Reading a Nanobody's Interface with an Acylphosphatase

Our target is an acylphosphatase from Pygmaiobacter massiliensis: MRKIERRELILEGSVQGVGLRWFAKTTAERIGLTGWVENQENGTVTIEVQGPCGQIDLFCEILQAGRAFISVEQMQQRKLPLEKETQFIIR

We start from this nanobody, numbered sequentially along its chain: QVQLQESGGGLVQPGGSLRLSCAASGSISRLLFVGWYRQAPGKQRELVAAIIDGRELIYADSVKGRFTISRDNAKNTVYLQMNSLKPEDTAVYYCTAFEQEYDERYWGQGTQVTVSS

The two are predicted to dock like this:
């Protein structure tokens, strides 16, 4: 039985102004994950993502593969407490 | 439970082509994710190409325009057409699938691709 997790992801690289937040939202929706994505003032992107751990792993792998103009050079992860939520949103 | 079997690897000259196949023991039309990863000696395994939810295609930037992923649902087979091969493409190529119902990832045994003069 797979464990439901919530994770904070901090993304560094060519991650702002390149469509990453939309890419994250559409990917999370297709996989079935909830959470949010937000640009930070220091040039990083923060994601909180929640769902089955295997699906979160897949989500991270897809983001790290990137697409035109998006390059995730570093991704830090840590576990968070679960939250009630039904969507993945851009903040 | 899905079993995956790769084939089609081999030795090829730079600029050449290969077609990899991955036969699945069950229906692939319902799988959330099917795709190809590769691992060169001393490096981490990296995503090469994938099909998400039977529709969305993903390619690593390093192979975009040279590699094409496709599938044949009737044969339960996923393909990777690799054109314009470079020495940097040398790696073991692994087929992978993700089954959403069980939250389960499956891997094939790998097939060696060597691009050398």
């Amino acid at each position: 039985m797979r464990k439901i997790e919530r994770r904070e992801l901090i993304l560094e690289g060519s991650v702002q102004g390149v469509g990453l937040r939309w890419f994250a939202k559409t990917t999370a929706e297709r996989i079935g994950l909830t959470g949010w994505v937000e640009n930070q003032e220091n040039g990083t992107v923060t994601i909180e993502v929640q769902g089955p751990c295997g699906q979160i792993d897949l989500f991270c792998e897809i983001l790290q593969a990137g697409r035109a103009f998006i390059s995730v050079e570093q991704m830090q992860q840590r576990k968070l407490p679960l939250e009630k939520e039904t969507q993945f949103i851009i903040r | 439970q899905v079993q995956l079997q790769e084939s089609g690897g081999g030795l090829v000259q730079p600029g050449g082509s290969l077609r990899l196949s991955c036969a699945a023991s069950g229906s692939i039309s319902r799988l959330l994710f099917v795709g190809w990863y590769r691992q060169a000696p001393g490096k981490q395994r990296e995503l090469v190409a994938a099909i998400i939810d039977g529709r969305e295609l993903i390619y690593a930037d390093s192979v975009k325009g040279r590699f094409t992923i496709s599938r044949d649902n009737a044969k339960n087979t996923v393909y990777l057409q690799m054109n314009s091969l470079k020495p940097e493409d040398t790696a073991v190529y692994y087929c992978t699938a993700f089954e959403q119902e069980y939250d389960e990832r499956y891997w094939g045994q790998g097939t060696q691709v060597t691009v050398s003069s």

The binder sits mainly against two target helices. Its Leu32, Phe33, Ile52, Ile58 and Phe98 cover a largely nonpolar patch that includes the target's Ile31, Leu58 and Ile62. Framework residues Tyr37 and Leu47 meet the target's Glu61 and Ala65, while CDR2 and CDR3 add salt bridges and hydrogen bonds.

Every structure and effect here comes from computer prediction, with nothing measured. Each design is compared with the parent sequence, meaning the best one so far.

What impact does D53G, in CDR2, have on binding strength? Result: predicted strength is essentially unaffected. The binder's Asp53 only grazes the target's Arg30, and glycine does likewise, so the acid seems to contribute little. The parent sequence stays.

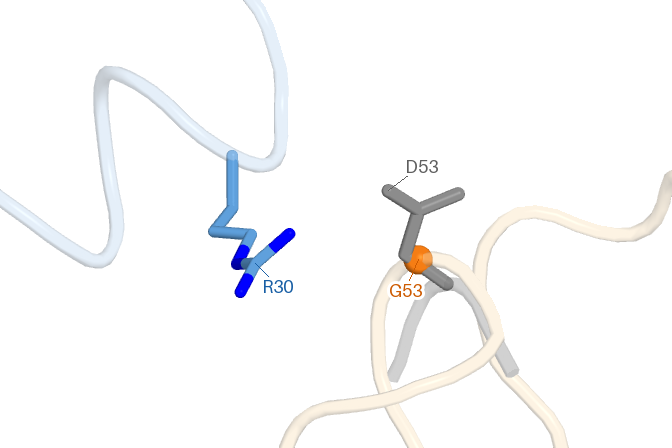
D53G beside target Arg30, with the old side chain gray, the new one orange and target residues blue. The close-ups each come from a single predicted structure, whose polar contacts are dashed; the description keeps to bonds found in a majority of the models.

Is L32I/F98Q, spanning CDR1 and CDR3, harmful or helpful? Result: harmful, by prediction, and we discard it. The binder's Leu32 normally rests on target Ile31, and its Phe98 on target Gly54, Gln55 and Leu58. The variant cannot be placed reliably. Altered branching or the loss of a nonpolar ring could each be responsible.

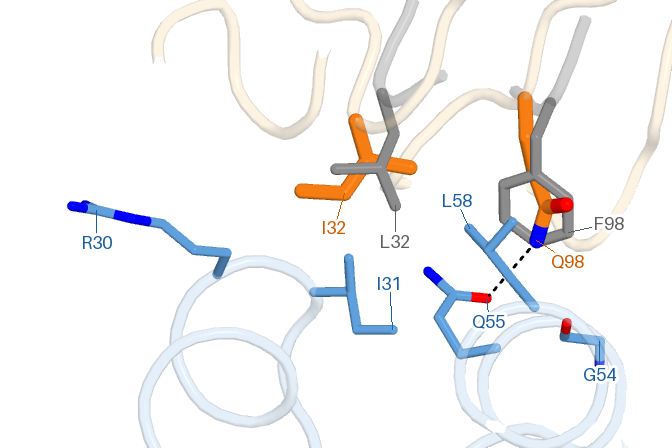
L32I/F98Q with target Ile31, Gly54, Gln55 and Leu58.

True or false: would E56L, in CDR2, outperform the parent sequence? Result: false, the two are predicted to tie, so nothing changes. The binder's Glu56 forms salt bridges with target Arg30 and Arg67. Leucine gives these up and just brushes target Thr26 and Thr27, while binder Ile58 gains contact with target Phe23, perhaps compensating.

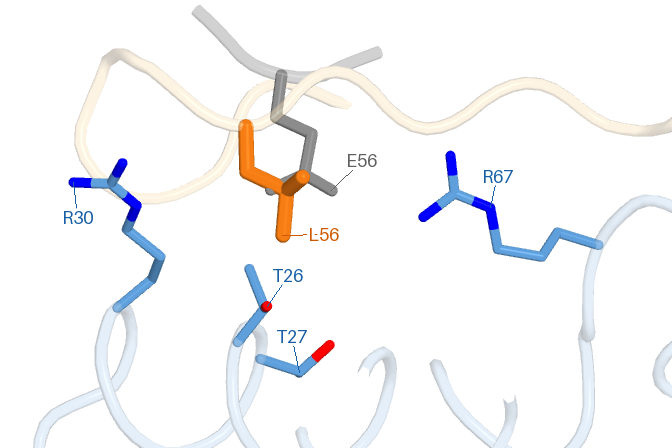
E56L with target Thr26, Thr27, Arg30 and Arg67.

Is binding lower or higher after F98I/D103L, both in CDR3? Result: far lower in the prediction, and the pair is dropped. Besides losing the Phe98 ring, the binder loses Asp103, which hydrogen-bonds to the backbone of target Gly54 and Gln55 as a leucine side chain cannot. No dependable arrangement emerges, and this design alone cannot divide the blame.

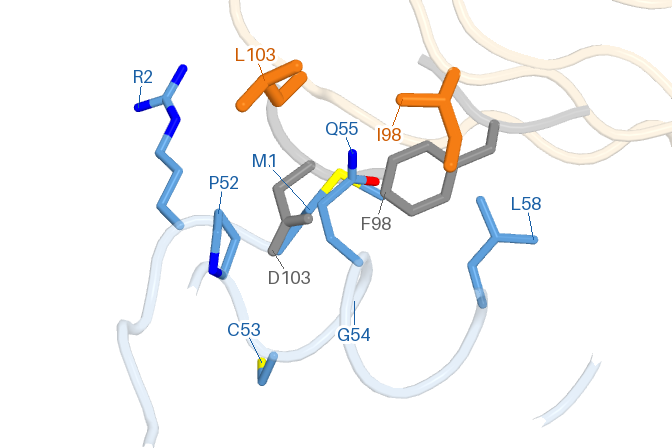
F98I/D103L with target Arg2, Pro52, Gly54, Gln55 and Leu58.

Would R30S, in the binder's CDR1, disrupt binding? Result: no, predicted binding looks undisturbed. Neither arginine nor serine makes lasting contact with the target here, which probably explains the indifference. We keep the parent sequence.

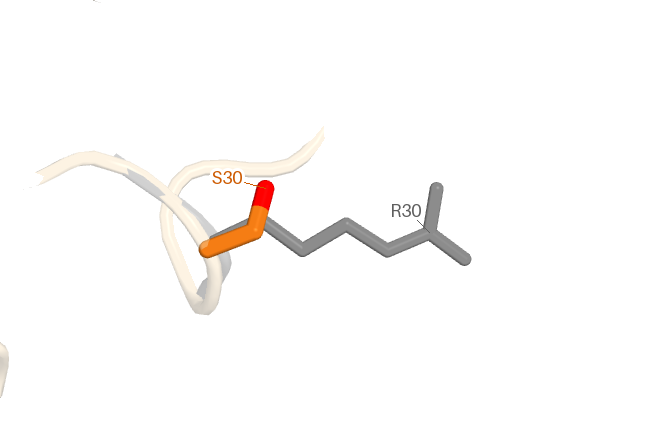
R30S, with no target residue close enough to draw.

How does I52D/R105N, in CDR2 and CDR3, affect binding strength? Result: predicted strength falls sharply, so neither is kept. The binder's Ile52 lies against target Ile62, and its Arg105 pairs with target Glu61. The variant's position becomes uncertain. Putting an acid beside a nonpolar surface and removing a salt bridge are both plausible costs, though we cannot separate them.

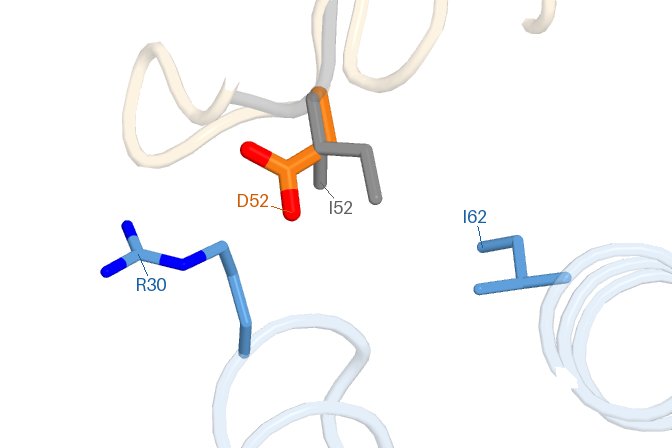
I52D, laid onto the earlier design's pose, with target Arg30 and Ile62.

Does E56V, in CDR2, harm or help? Result: neither, the prediction suggests, and the parent sequence stands. Valine leans against the target's Arg30 in place of glutamate's two salt bridges. With leucine also tolerated, those bridges look dispensable, possibly because water competes for such charges.

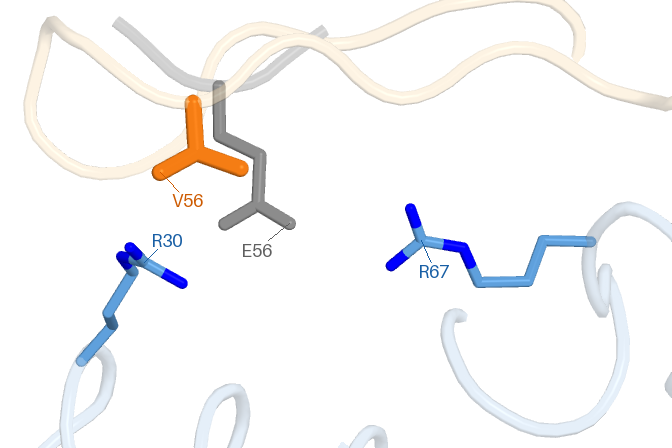
E56V with target Arg30 and Arg67.

Is it true that Y102D, in CDR3, would beat the parent sequence? Result: no, a tie is predicted, and we leave it behind. The binder's Tyr102 skims target Arg2, while aspartate skims target Met1 and Arg2. An acid near an arginine sounds attractive, but no steady salt bridge forms.

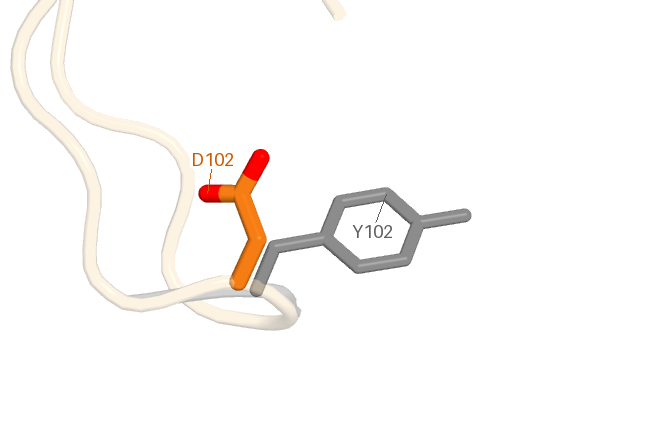
Y102D, with no target residue near enough to show.

Does D103S, in CDR3, leave binding lower or higher? Result: neither; predicted binding is essentially the same, so we do not adopt it. The binder's Asp103 touches target Arg2, Pro52 and Gly54 and bonds to backbone at the start of a helix. Serine keeps the Arg2 contact and a hydrogen bond to target Gln55. A small polar group apparently suffices.

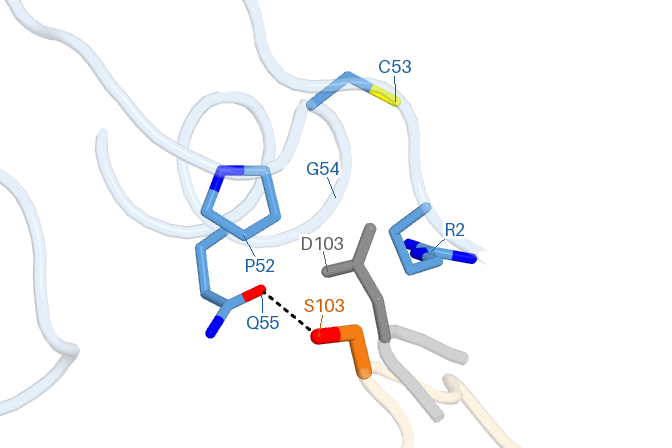
D103S with target Arg2, Pro52, Gly54 and Gln55.

Would Y59F, in CDR2, upset binding? Result: no, computed binding is about level, and the parent sequence remains. Removing the hydroxyl from binder Tyr59 loses only a glancing contact with target Gly66, which seems too marginal to matter.

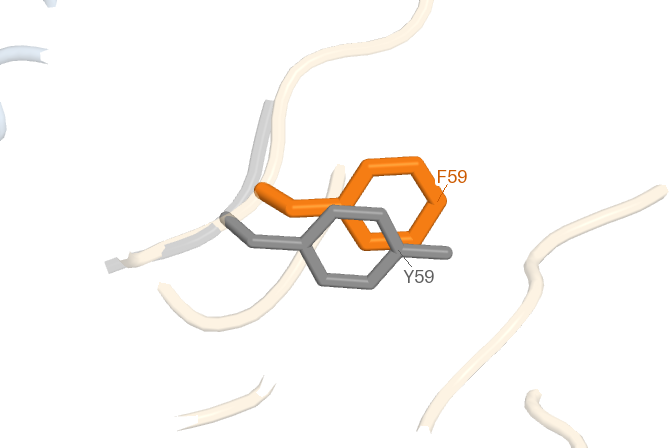
Y59F, with no target residue within drawing range.

What does L32A, in CDR1, do to binding strength? Result: predicted strength decreases, and the replacement is rejected. Alanine probably falls short of target Ile31, which binder Leu32 covers, and the complex no longer settles convincingly. The earlier design with isoleucine here also lost ground, but its second replacement prevents any conclusion about branching.

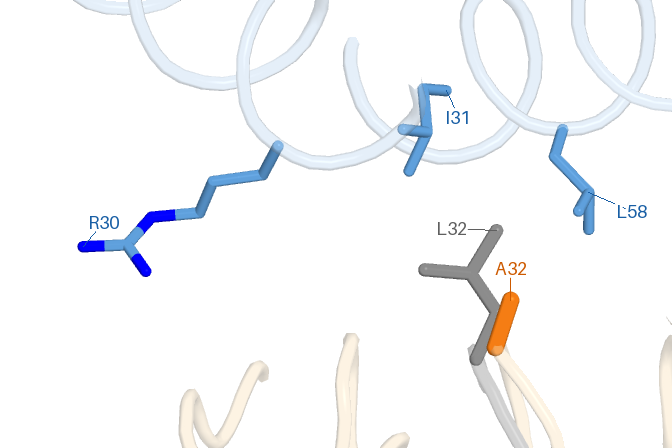
L32A with target Arg30, Ile31 and Leu58.

Is R105Y, in CDR3, harmful or helpful? Result: harmful, as modelled, so arginine stays. Tyrosine is large and can hydrogen-bond, but lacks the charge with which binder Arg105 pairs with target Glu61. The variant has no trustworthy placement. Both designs removing this charge suffer, suggesting that this salt bridge matters.

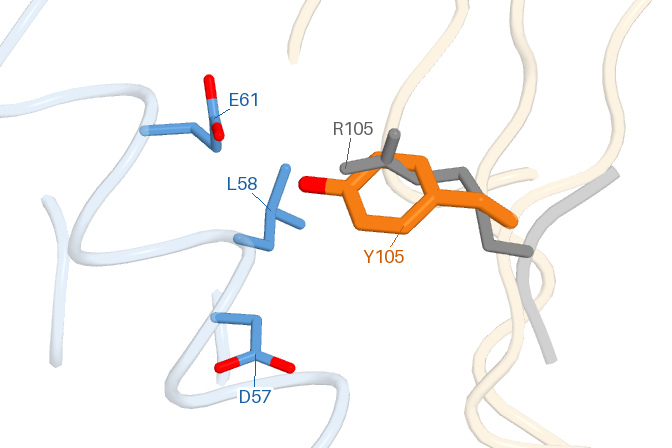
R105Y with target Asp57, Leu58 and Glu61.

True or false: would D53N, in CDR2, outdo the parent sequence? Result: false, they are predicted to finish level, and we pass it over. Asparagine gains a hydrogen bond to the backbone of target Arg30, and binder Leu32 reaches target Gln55. However, binder Gln100 loses its bond to the backbone of target Ile31, so the changes may cancel.

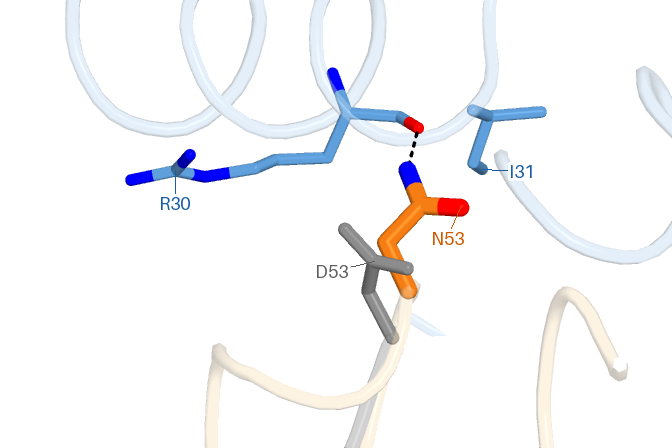
D53N with target Arg30 and Ile31.

Is binding lower or higher after F98I alone? Result: predicted binding is far lower, and phenylalanine stays. The binder's ring lies across target Gly54, Gln55 and Leu58, where glycine leaves room for a flat group to approach the helix. With isoleucine, no reliable fit appears, so shape and size seem to matter beyond greasiness. This replacement could account for the F98I/D103L loss by itself, leaving the effect of D103L unknown.

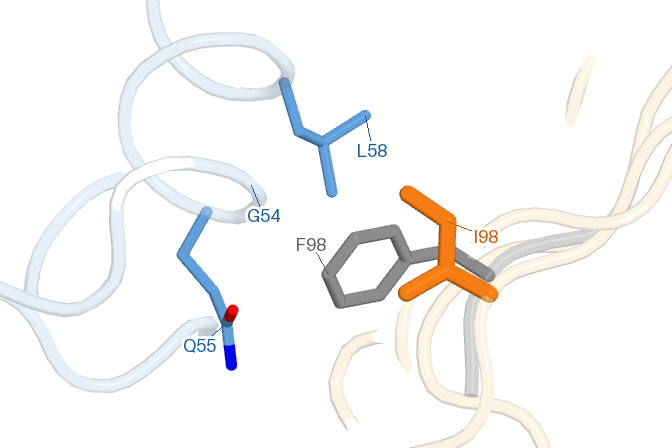
F98I with target Gly54, Gln55 and Leu58.

Would D53E/F98I, in CDR2 and CDR3, disrupt binding? Result: yes, severe disruption is predicted, and we set it aside. Lengthening the binder's acid near target Arg30 does not restore a credible complex. Since F98I alone causes a similarly large loss, we learn little about glutamate here.

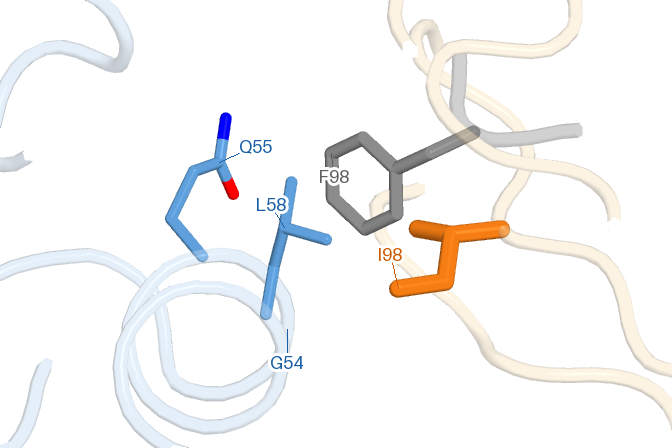
F98I from this pair, with target Gly54, Gln55 and Leu58.

What impact does Q100L, in CDR3, have on binding strength? Result: predicted strength decreases, so it is not retained. The binder's Gln100 hydrogen-bonds to the backbone of target Ile31. Leucine's side chain cannot, and the docking becomes doubtful. This spot seems to call for a hydrogen-bond donor.

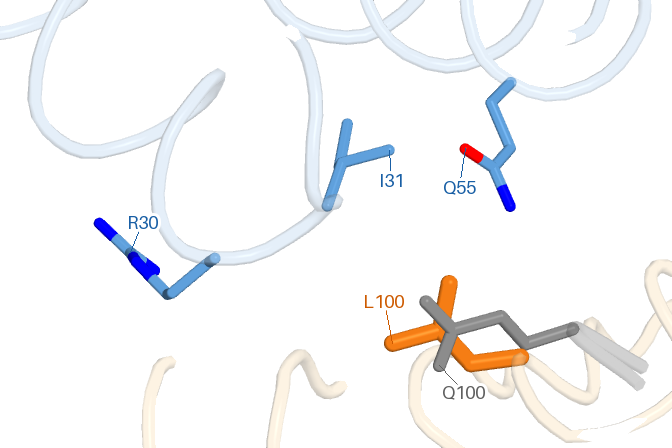
Q100L with target Arg30, Ile31 and Gln55.

Does Q100R, at the same position, harm or help? Result: it is predicted to help greatly and becomes the parent sequence. Arginine bonds to the backbone of both target Arg30 and Ile31, and its own backbone bonds to target Gln55. Those first two residues end a helix, where exposed carbonyls plausibly welcome a long, positively charged donor. Binder Glu56 loses its bridge to target Arg67, consistent with that bridge being expendable.

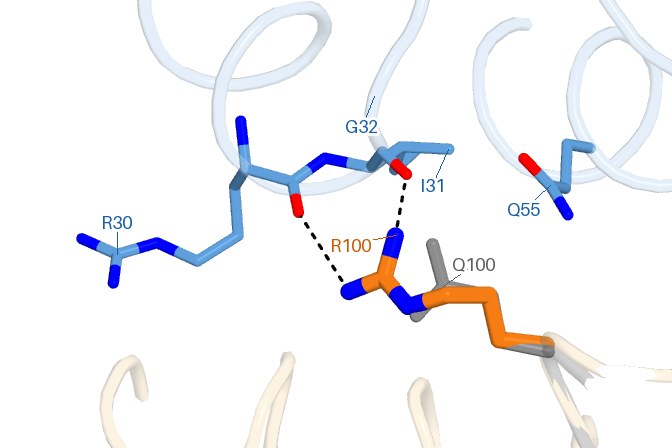
Q100R with target Arg30, Ile31, Gly32 and Gln55.

True or false: would F33Y/I58L, in CDR1 and CDR2, outperform this new parent sequence? Result: true, it is predicted to, and both are carried forward. The binder's Tyr33 covers target Leu58 and Ile62 as phenylalanine does. The binder's Leu58 sits against target Ile62, which its isoleucine only grazes in the parent sequence. Closer nonpolar contact may explain the gain, but neither replacement is tested alone.

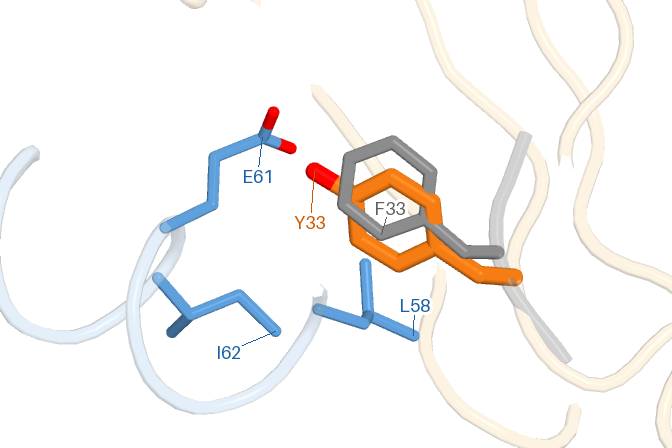
F33Y with target Leu58, Glu61 and Ile62.

The best design overall carries F33Y/I58L/Q100R and is predicted to bind far better than the start, with moderate confidence in its interface: QVQLQESGGGLVQPGGSLRLSCAASGSISRLLYVGWYRQAPGKQRELVAAIIDGRELLYADSVKGRFTISRDNAKNTVYLQMNSLKPEDTAVYYCTAFEREYDERYWGQGTQVTVSS

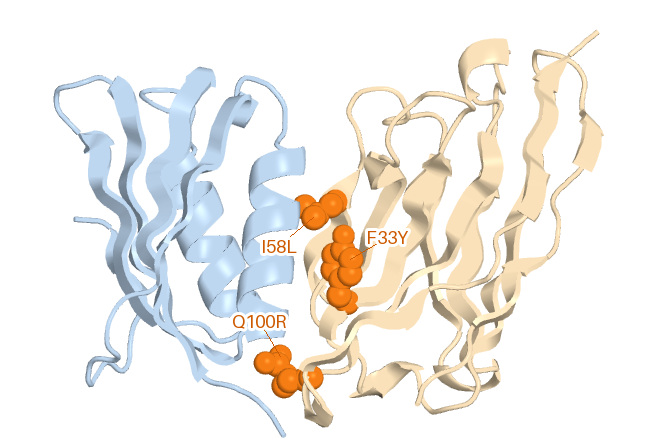
The whole final complex, with the target pale blue, the binder pale orange and side chains that differ from the start as orange spheres.

So what does this target want? The predictions favor a nonpolar center: phenylalanine at binder position 98 over target Gly54, Gln55 and Leu58, and leucine at binder position 32 against target Ile31. As a pair, binder Tyr33 and Leu58 suit the surface around target Ile62. Framework Tyr37 and Leu47 keep their contacts but are untested.

Around that center, the predictions favor well-placed polar groups: binder Arg100 donating to the target backbone at Ile31, binder Arg105 pairing with target Glu61, and aspartate or serine at binder position 103 near target Gln55. Binder positions 30, 53, 56, 59 and 102 tolerate the single replacements tried, without gain.

In the binder, the predictions argue against giving up the ring at 98, shrinking 32 to alanine, putting leucine at 100 or removing the positive charge at 105. An acid at 52 is also suspect, although it appears only alongside another replacement.